User: The target is a predicted heme/steroid binding protein.

Target sequence: MELQEYTRNYLALRNGQDKPEIWVAYKGVIYDVTASRLWKNGKHYEHWAGQDLTDELKDAPHAEGVFERFKVVGKLV

Starting minibinder: SREEEIDRALDELAEEILRETKKLYEEVKYNPGTTAEYLRRKRDELLRKVEEIRRRPGVTPRQRWSLEEHKDFILIVINALIEVAEARAQ

Predicted structure:
């Protein structure tokens, strides 16, 4: 089963402001973090909603564990 | 209401968790002397705050989900920083 592909511009609109969803991408995979209080309410993270976080998290071992609770919605192209 | 008070506490703790983990990340990144012991102390402080909220009467299933998210984020991020600090001490 192939994951739906989304562009960076499509992803960027899922920031909880332009669209109600909050999505983030990590290592090519897009996660729906809309239910997350950390992504919605943290002012330091508000600029990361709708963004690819691969470079930001590259030096954090096991960073993918942060996303295990969230649904995969597709892949970033 | 009790639910509203708990939501406010969860929101405030979310902001603190993000602020403190960012600060710790920067300390590890720019200060090679940052110790695993210091990081464990900071991690445990945040975890205690999560547990303080979890123990309040009237925590709903939606709020429990947020408490687990807070806990998971603290553990994943700060334990990764501890691994970096421990590797440097070798």
């Amino acid at each position: 089963m192939e994951l739906q592909e989304y562009t960076r511009n499509y992803l960027a609109l899922r920031n909880g402001q332009d669209k109600p969803e909050i999505w983030v991408a990590y290592k090519g995979v897009i996660y729906d973090v809309t239910a997350s209080r950390l992504w919605k309410n943290g002012k330091h993270y508000e600029h990361w909603a709708g963004q690819d976080l691969t470079d930001e998290l590259k030096d954090a071992p096991h960073a993918e564990g942060v996303f295990e609770r969230f649904k995969v919605v597709g892949k970033l192209v | 209401s009790r639910e509203e008070e708990i939501d406010r506490a969860l929101d405030e703790l979310a902001e603190e968790i993000l602020r403190e983990t960012k600060k710790l990340y920067e300390e590890v990144k720019y200060n090679p002397g940052t110790t695993a012991e210091y990081l464990r102390r900071k991690r445990d402080e945040l975890l205690r705050k999560v547990e303080e909220i979890r123990r309040r009467p009237g925590v709903t299933p939606r709020q429990r989900w947020s408490l687990e998210e807070h806990k998971d984020f603290i553990l994943i991020v700060i334990n990764a920083l501890i691994e970096v600090a421990e590797a440097r001490a070798q």

All structures and binding outcomes here are computed, not measured.

Binder Phe73, in helix 3, rests against target Leu38 and Val66. Would Phe73→Leu be worth keeping?

Expert: No, predicted binding declines, and the binder has no reliable placement. This hydrophobic patch may prefer a flat ring to a branched side chain.

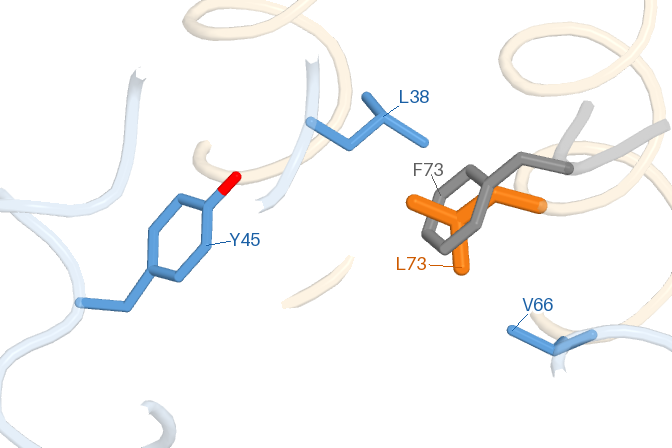
Phe73→Leu, with the old side chain gray, the new one orange, and target Leu38, Tyr45 and Val66 blue. Each close-up shows one of several predicted models, with close polar atoms joined by dashes; some don't hold up in repeat predictions, and the text doesn't count them.

User: Binder Trp65 lies against target Ala35, Ser36, Arg69 and Phe70. Does Trp65→Gly tend to improve or spoil binding?

Expert: It seems to do neither in the predictions, so Trp65 stays. Glycine makes no lasting contact, while binder Tyr25 now meets target Glu56. The large ring appears dispensable.

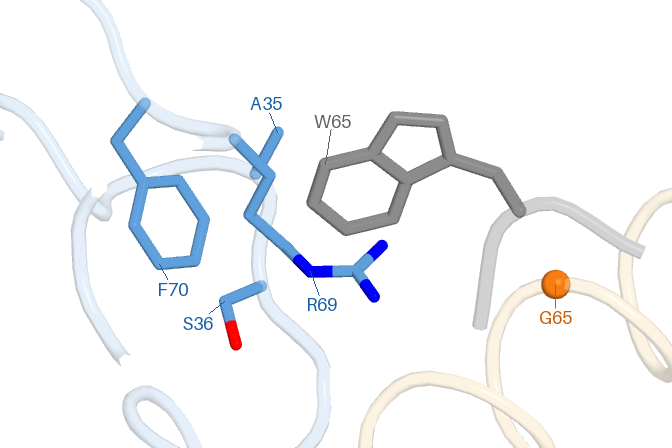
Trp65→Gly beside target Ala35, Ser36, Arg69 and Phe70.

User: In helix 1, binder Asp11 forms a salt bridge with target Arg37 and a hydrogen bond to Asn41. What happens to binding with Asp11→Gln?

Expert: It likely goes down, and the docking becomes uncertain. Glutamine can hydrogen-bond but is neutral, suggesting that the negative charge matters.

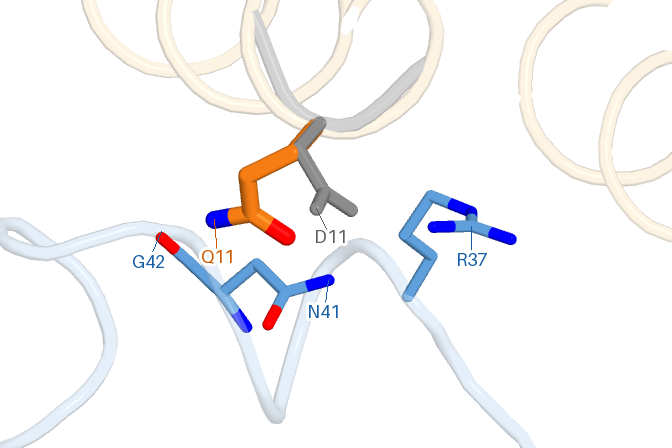
Asp11→Gln, overlaid on the earlier pose, near target Arg37 and Asn41.

User: Binder Glu69 hydrogen-bonds to target Ser36 and the Arg37 backbone, and touches target Leu38 and Arg69. Tell me plainly whether Glu69→Asp helps or harms binding.

Expert: It helps, by prediction, and this variant becomes the current lead. Asp69 keeps only the bond to target Ser36. The shorter acid may fit with less strain, though the contacts alone don't explain the gain.

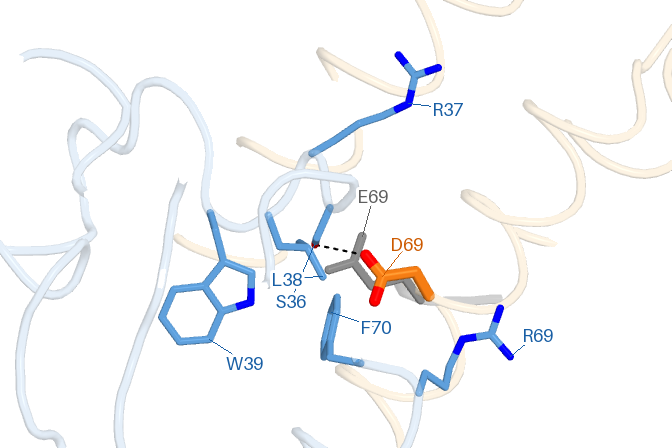
Glu69→Asp among target Ser36, Arg37, Leu38 and Arg69.

User: Binder Leu10 touches target Arg37, Glu68 grazes Arg69, Asp69 bonds to Ser36, and Glu83 meets Pro61 and His62. Does combining Leu10→Lys, Glu68→Gln, Asp69→Glu and Glu83→Phe enhance affinity over the current lead?

Expert: No, predicted affinity is diminished, with no dependable pose. Undoing the Asp69 gain may contribute, as may placing lysine near positive target Arg37.

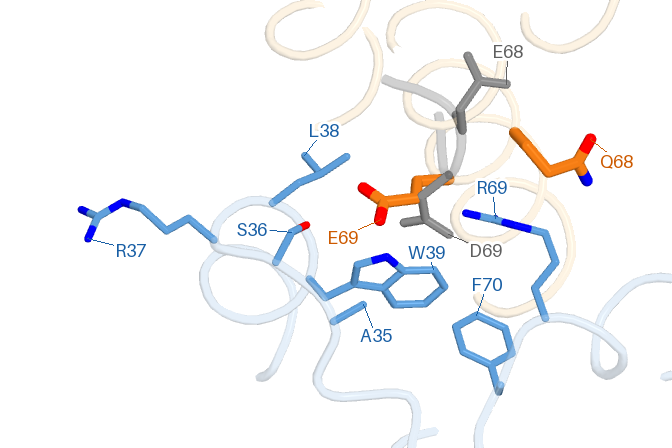
Asp69→Glu and Glu68→Gln near target Ser36 and Arg69.

User: Binder Asp7 pairs with target Arg37 and Lys22 with Glu46; Leu18 touches target Leu38 and His44, while binder Pro61 has no stable partner. Do Asp7→Glu, Leu18→Glu, Lys22→Arg and Pro61→Glu together give better affinity?

Expert: No, poorer modelled affinity. Glu7 keeps its salt bridge and Glu61 remains unengaged. Glu18 shifts to target Gly42 and Tyr45, and Arg22 touches target His44 instead of pairing with Glu46. Losing hydrophobic packing and that charge pair may be the cost.

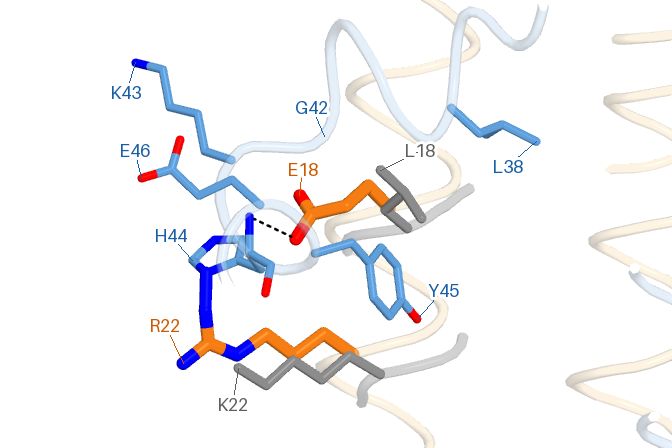
Leu18→Glu and Lys22→Arg near target Leu38, His44, Tyr45 and Glu46.

User: Binder Asp7, Leu18, Glu68 and Asp69 sit by target Arg37, Leu38, Arg69 and Ser36, respectively. Would Asp7→Asn, Leu18→Lys, Glu68→Trp and Asp69→Phe be worth adopting together?

Expert: No, predicted binding declines sharply, and no clear pose emerges. Removing acids and adding lysine probably suits this arginine-bearing surface poorly, but no single edit can be blamed.

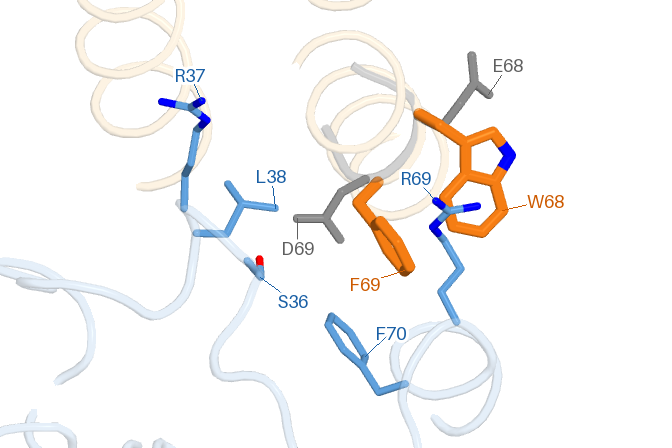
Asp69→Phe and Glu68→Trp, overlaid on the earlier pose, near target Ser36 and Arg69.

User: Binder Arg19 brushes target His44, Asp69 bonds to Ser36, and Ala80 and Glu83 touch target Pro61. Do Arg19→Lys, Asp69→Thr, Ala80→Gly and Glu83→Asp tend to improve or spoil binding?

Expert: Together they tend to spoil predicted binding, leaving the placement uncertain. Threonine removes a charge and glycine can loosen a helix; either could contribute.

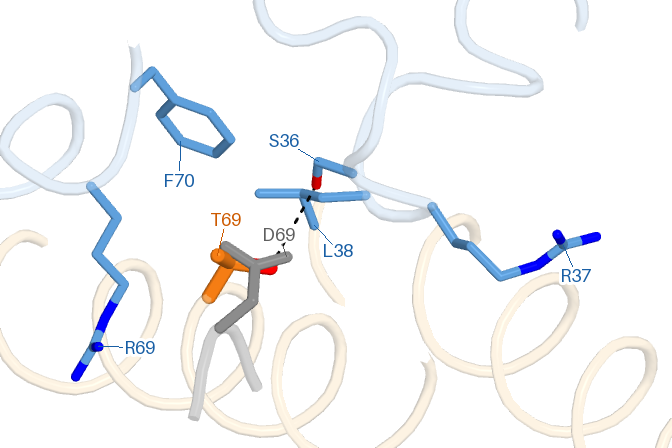
Asp69→Thr beside target Ser36, Arg37 and Arg69.

User: Binder Asp7 and Asp11 pair with target Arg37, while Ile17 and Ala80 touch target Leu38 and Pro61, respectively. What happens with Asp7→Glu, Asp11→Glu, Ile17→Leu and Ala80→Trp?

Expert: Binding is expected to fall steeply, with no trustworthy pose. The charges are unchanged, so shape may be responsible, perhaps tryptophan's bulk or the acids' extra length.

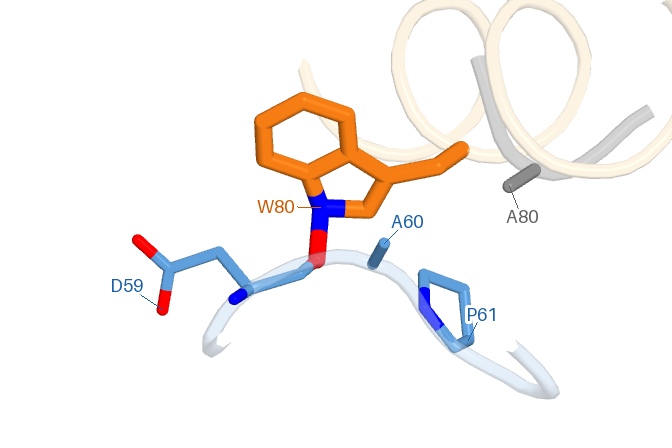
Ala80→Trp near target Asp59, Ala60 and Pro61.

User: Take binder Ala80 alone, against target Pro61. Does Ala80→Ser help or harm?

Expert: Neither, really, in predicted binding, so alanine stays. Serine touches target Ala60 and Pro61 and hydrogen-bonds to the latter's backbone. That bond may only repay the cost of taking the hydroxyl out of water.

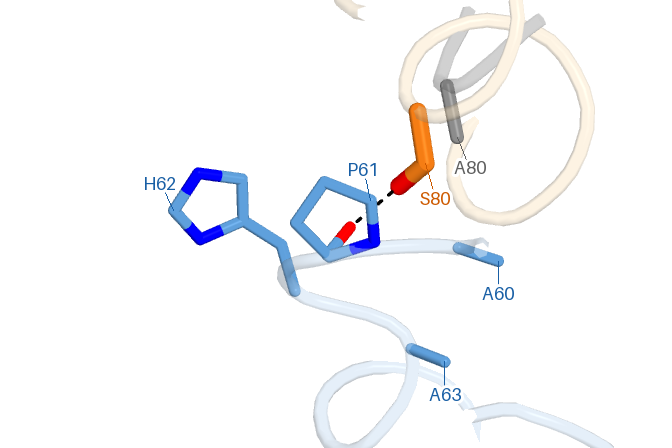
Ala80→Ser beside target Ala60, Pro61 and His62.

User: Binder Leu10 and Arg62 lie by target Arg37, Arg19 grazes His44, and Lys22 pairs with Glu46. Does the variant with Leu10→Arg, Arg19→Tyr, Lys22→Ala and Arg62→His show enhanced affinity?

Expert: No, computed affinity is greatly diminished, and the docking is unresolved. A new positive charge by target Arg37 and the lost salt bridge may outweigh any repulsion relieved by replacing Arg62.

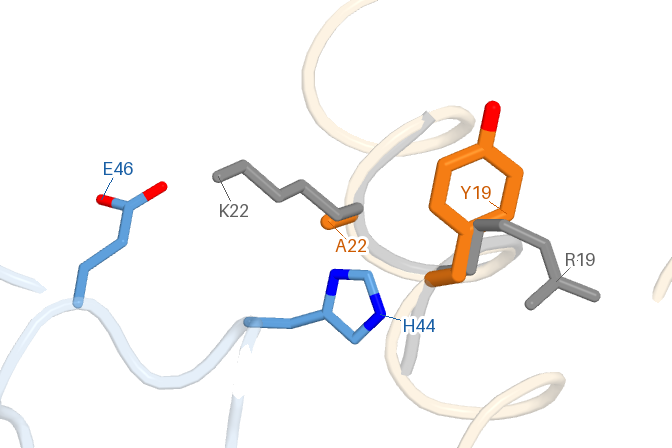
Lys22→Ala and Arg19→Tyr, overlaid on the earlier pose, near target His44 and Glu46.

User: Binder Asp72 pairs with target Arg69, and Glu83 bonds to target His62; binder Leu67 and Val84 make no lasting contact. Do Leu67→Ala, Asp72→Glu, Glu83→Ala and Val84→Ile give better affinity than the current lead?

Expert: No, far poorer predicted affinity, with no reliable pose to explain it. Alanine cannot keep Glu83's side-chain bond, and trimming Leu67 might weaken the binder's own packing.

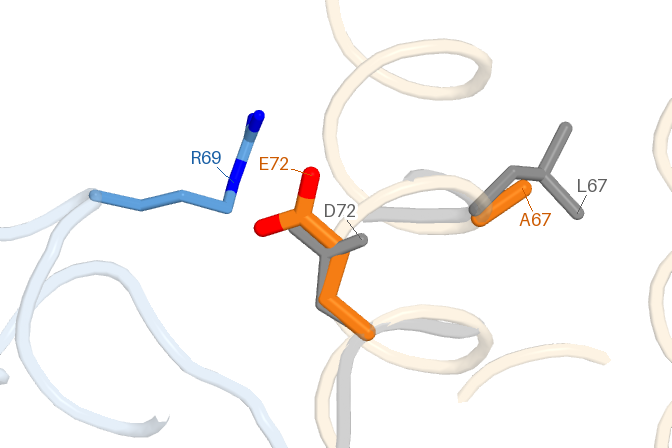
Asp72→Glu and Leu67→Ala, overlaid on the earlier pose, with target Arg69.

User: Binder Leu10 leans on target Arg37. Would Leu10→Pro be worth keeping?

Expert: No, modelled binding declines severely, and no convincing complex emerges. Proline lacks the backbone hydrogen a helix needs, so it probably distorts the stretch carrying binder Asp7 and Asp11.

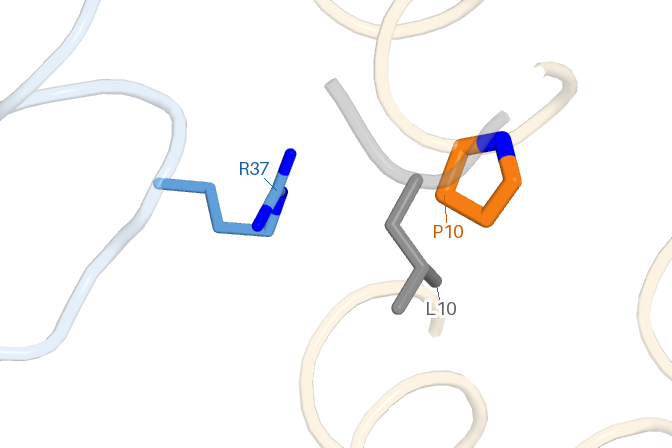
Leu10→Pro beside target Arg37.

User: Binder His70 touches target Arg37, Asp72 pairs with Arg69, and Phe73 touches Leu38; binder Val84 has no steady partner. Do His70→Phe, Asp72→Glu, Phe73→His and Val84→Glu tend to improve or spoil binding?

Expert: They improve predicted binding greatly, and all four pass into the current lead. Phe70 covers target Arg37 and Leu38. His73 keeps the Leu38 contact and adds packing and a hydrogen bond with target Tyr45. Glu72 touches target Arg69, whose salt bridge passes to binder Asp69, and Glu84 stays unengaged. Binder Asp11 also gains target Lys40 as a partner.

Better cover of Leu38 and a ring that can bond to Tyr45 are plausible reasons, though neither edit is tested alone.

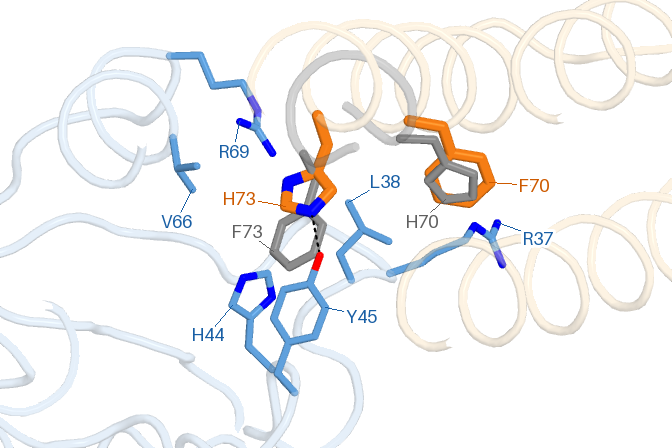
Phe73→His and His70→Phe near target Arg37, Leu38 and Tyr45.

User: Binder Thr21 hydrogen-bonds to target Tyr45. What happens to binding in the Thr21→Ser variant?

Expert: It is predicted to drop a long way. Ser21 makes no stable contact, and binder His73 loses both its packing and its bond with Tyr45. Threonine's methyl group may orient the hydroxyl and so steady this whole cluster.

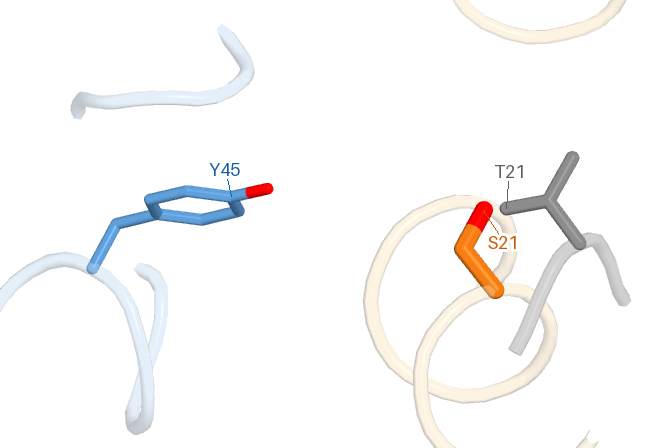
Thr21→Ser with target Tyr45.

User: Binder Asp69 engages target Ser36 and Arg69, binder Phe70 and His73 span target Arg37, Leu38 and Tyr45, and Ala80 touches target His62. Tell me plainly whether Asp69→Pro, Phe70→Asp, His73→Asn and Ala80→Gln help or harm.

Expert: They harm predicted binding badly, and the pose becomes uncertain. A proline within helix 3 and the loss of both rings probably dismantle the central contact surface.

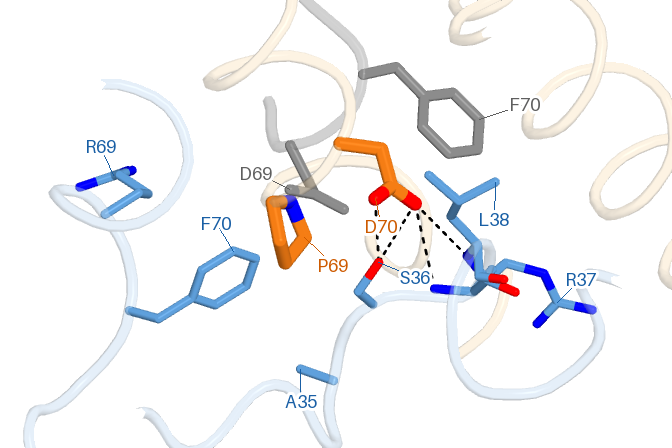
Asp69→Pro and Phe70→Asp near target Ser36, Arg37, Leu38 and Arg69.

User: Which design comes out best, and what does this target want?

Expert: The best carries Glu69→Asp, His70→Phe, Asp72→Glu, Phe73→His and Val84→Glu. It is predicted to bind far better than the start, with a confidently modelled interface.

Final sequence: SREEEIDRALDELAEEILRETKKLYEEVKYNPGTTAEYLRRKRDELLRKVEEIRRRPGVTPRQRWSLEDFKEHILIVINALIEEAEARAQ

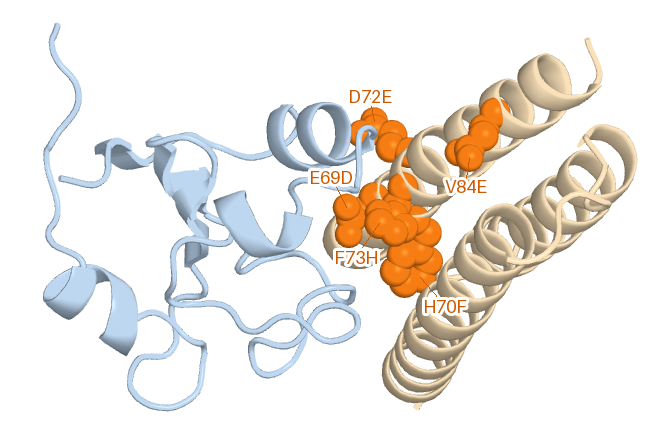
The final complex, with the target pale blue, the binder pale orange and the changed side chains as orange spheres.

The predictions favor acids at binder positions 7 and 11 facing target Arg37, with Asp11 also reaching Lys40, and a short acid at 69 by target Ser36 and Arg69. They favor hydrophobic cover of target Arg37 and Leu38 from binder Leu10, Ile17, Leu18 and Phe70, although that evidence comes mostly from combined edits. Target Tyr45 is best served by binder Thr21 together with a hydrogen-bonding ring at 73, while binder Lys22 pairs with neighboring Glu46.

Binder Trp65 appears dispensable in the starting design, and position 80 accepts alanine or serine. The predictions argue against proline in the contact helices, glutamine at 11, serine at 21, leucine at 73 and, less certainly, added positive charge near target Arg37.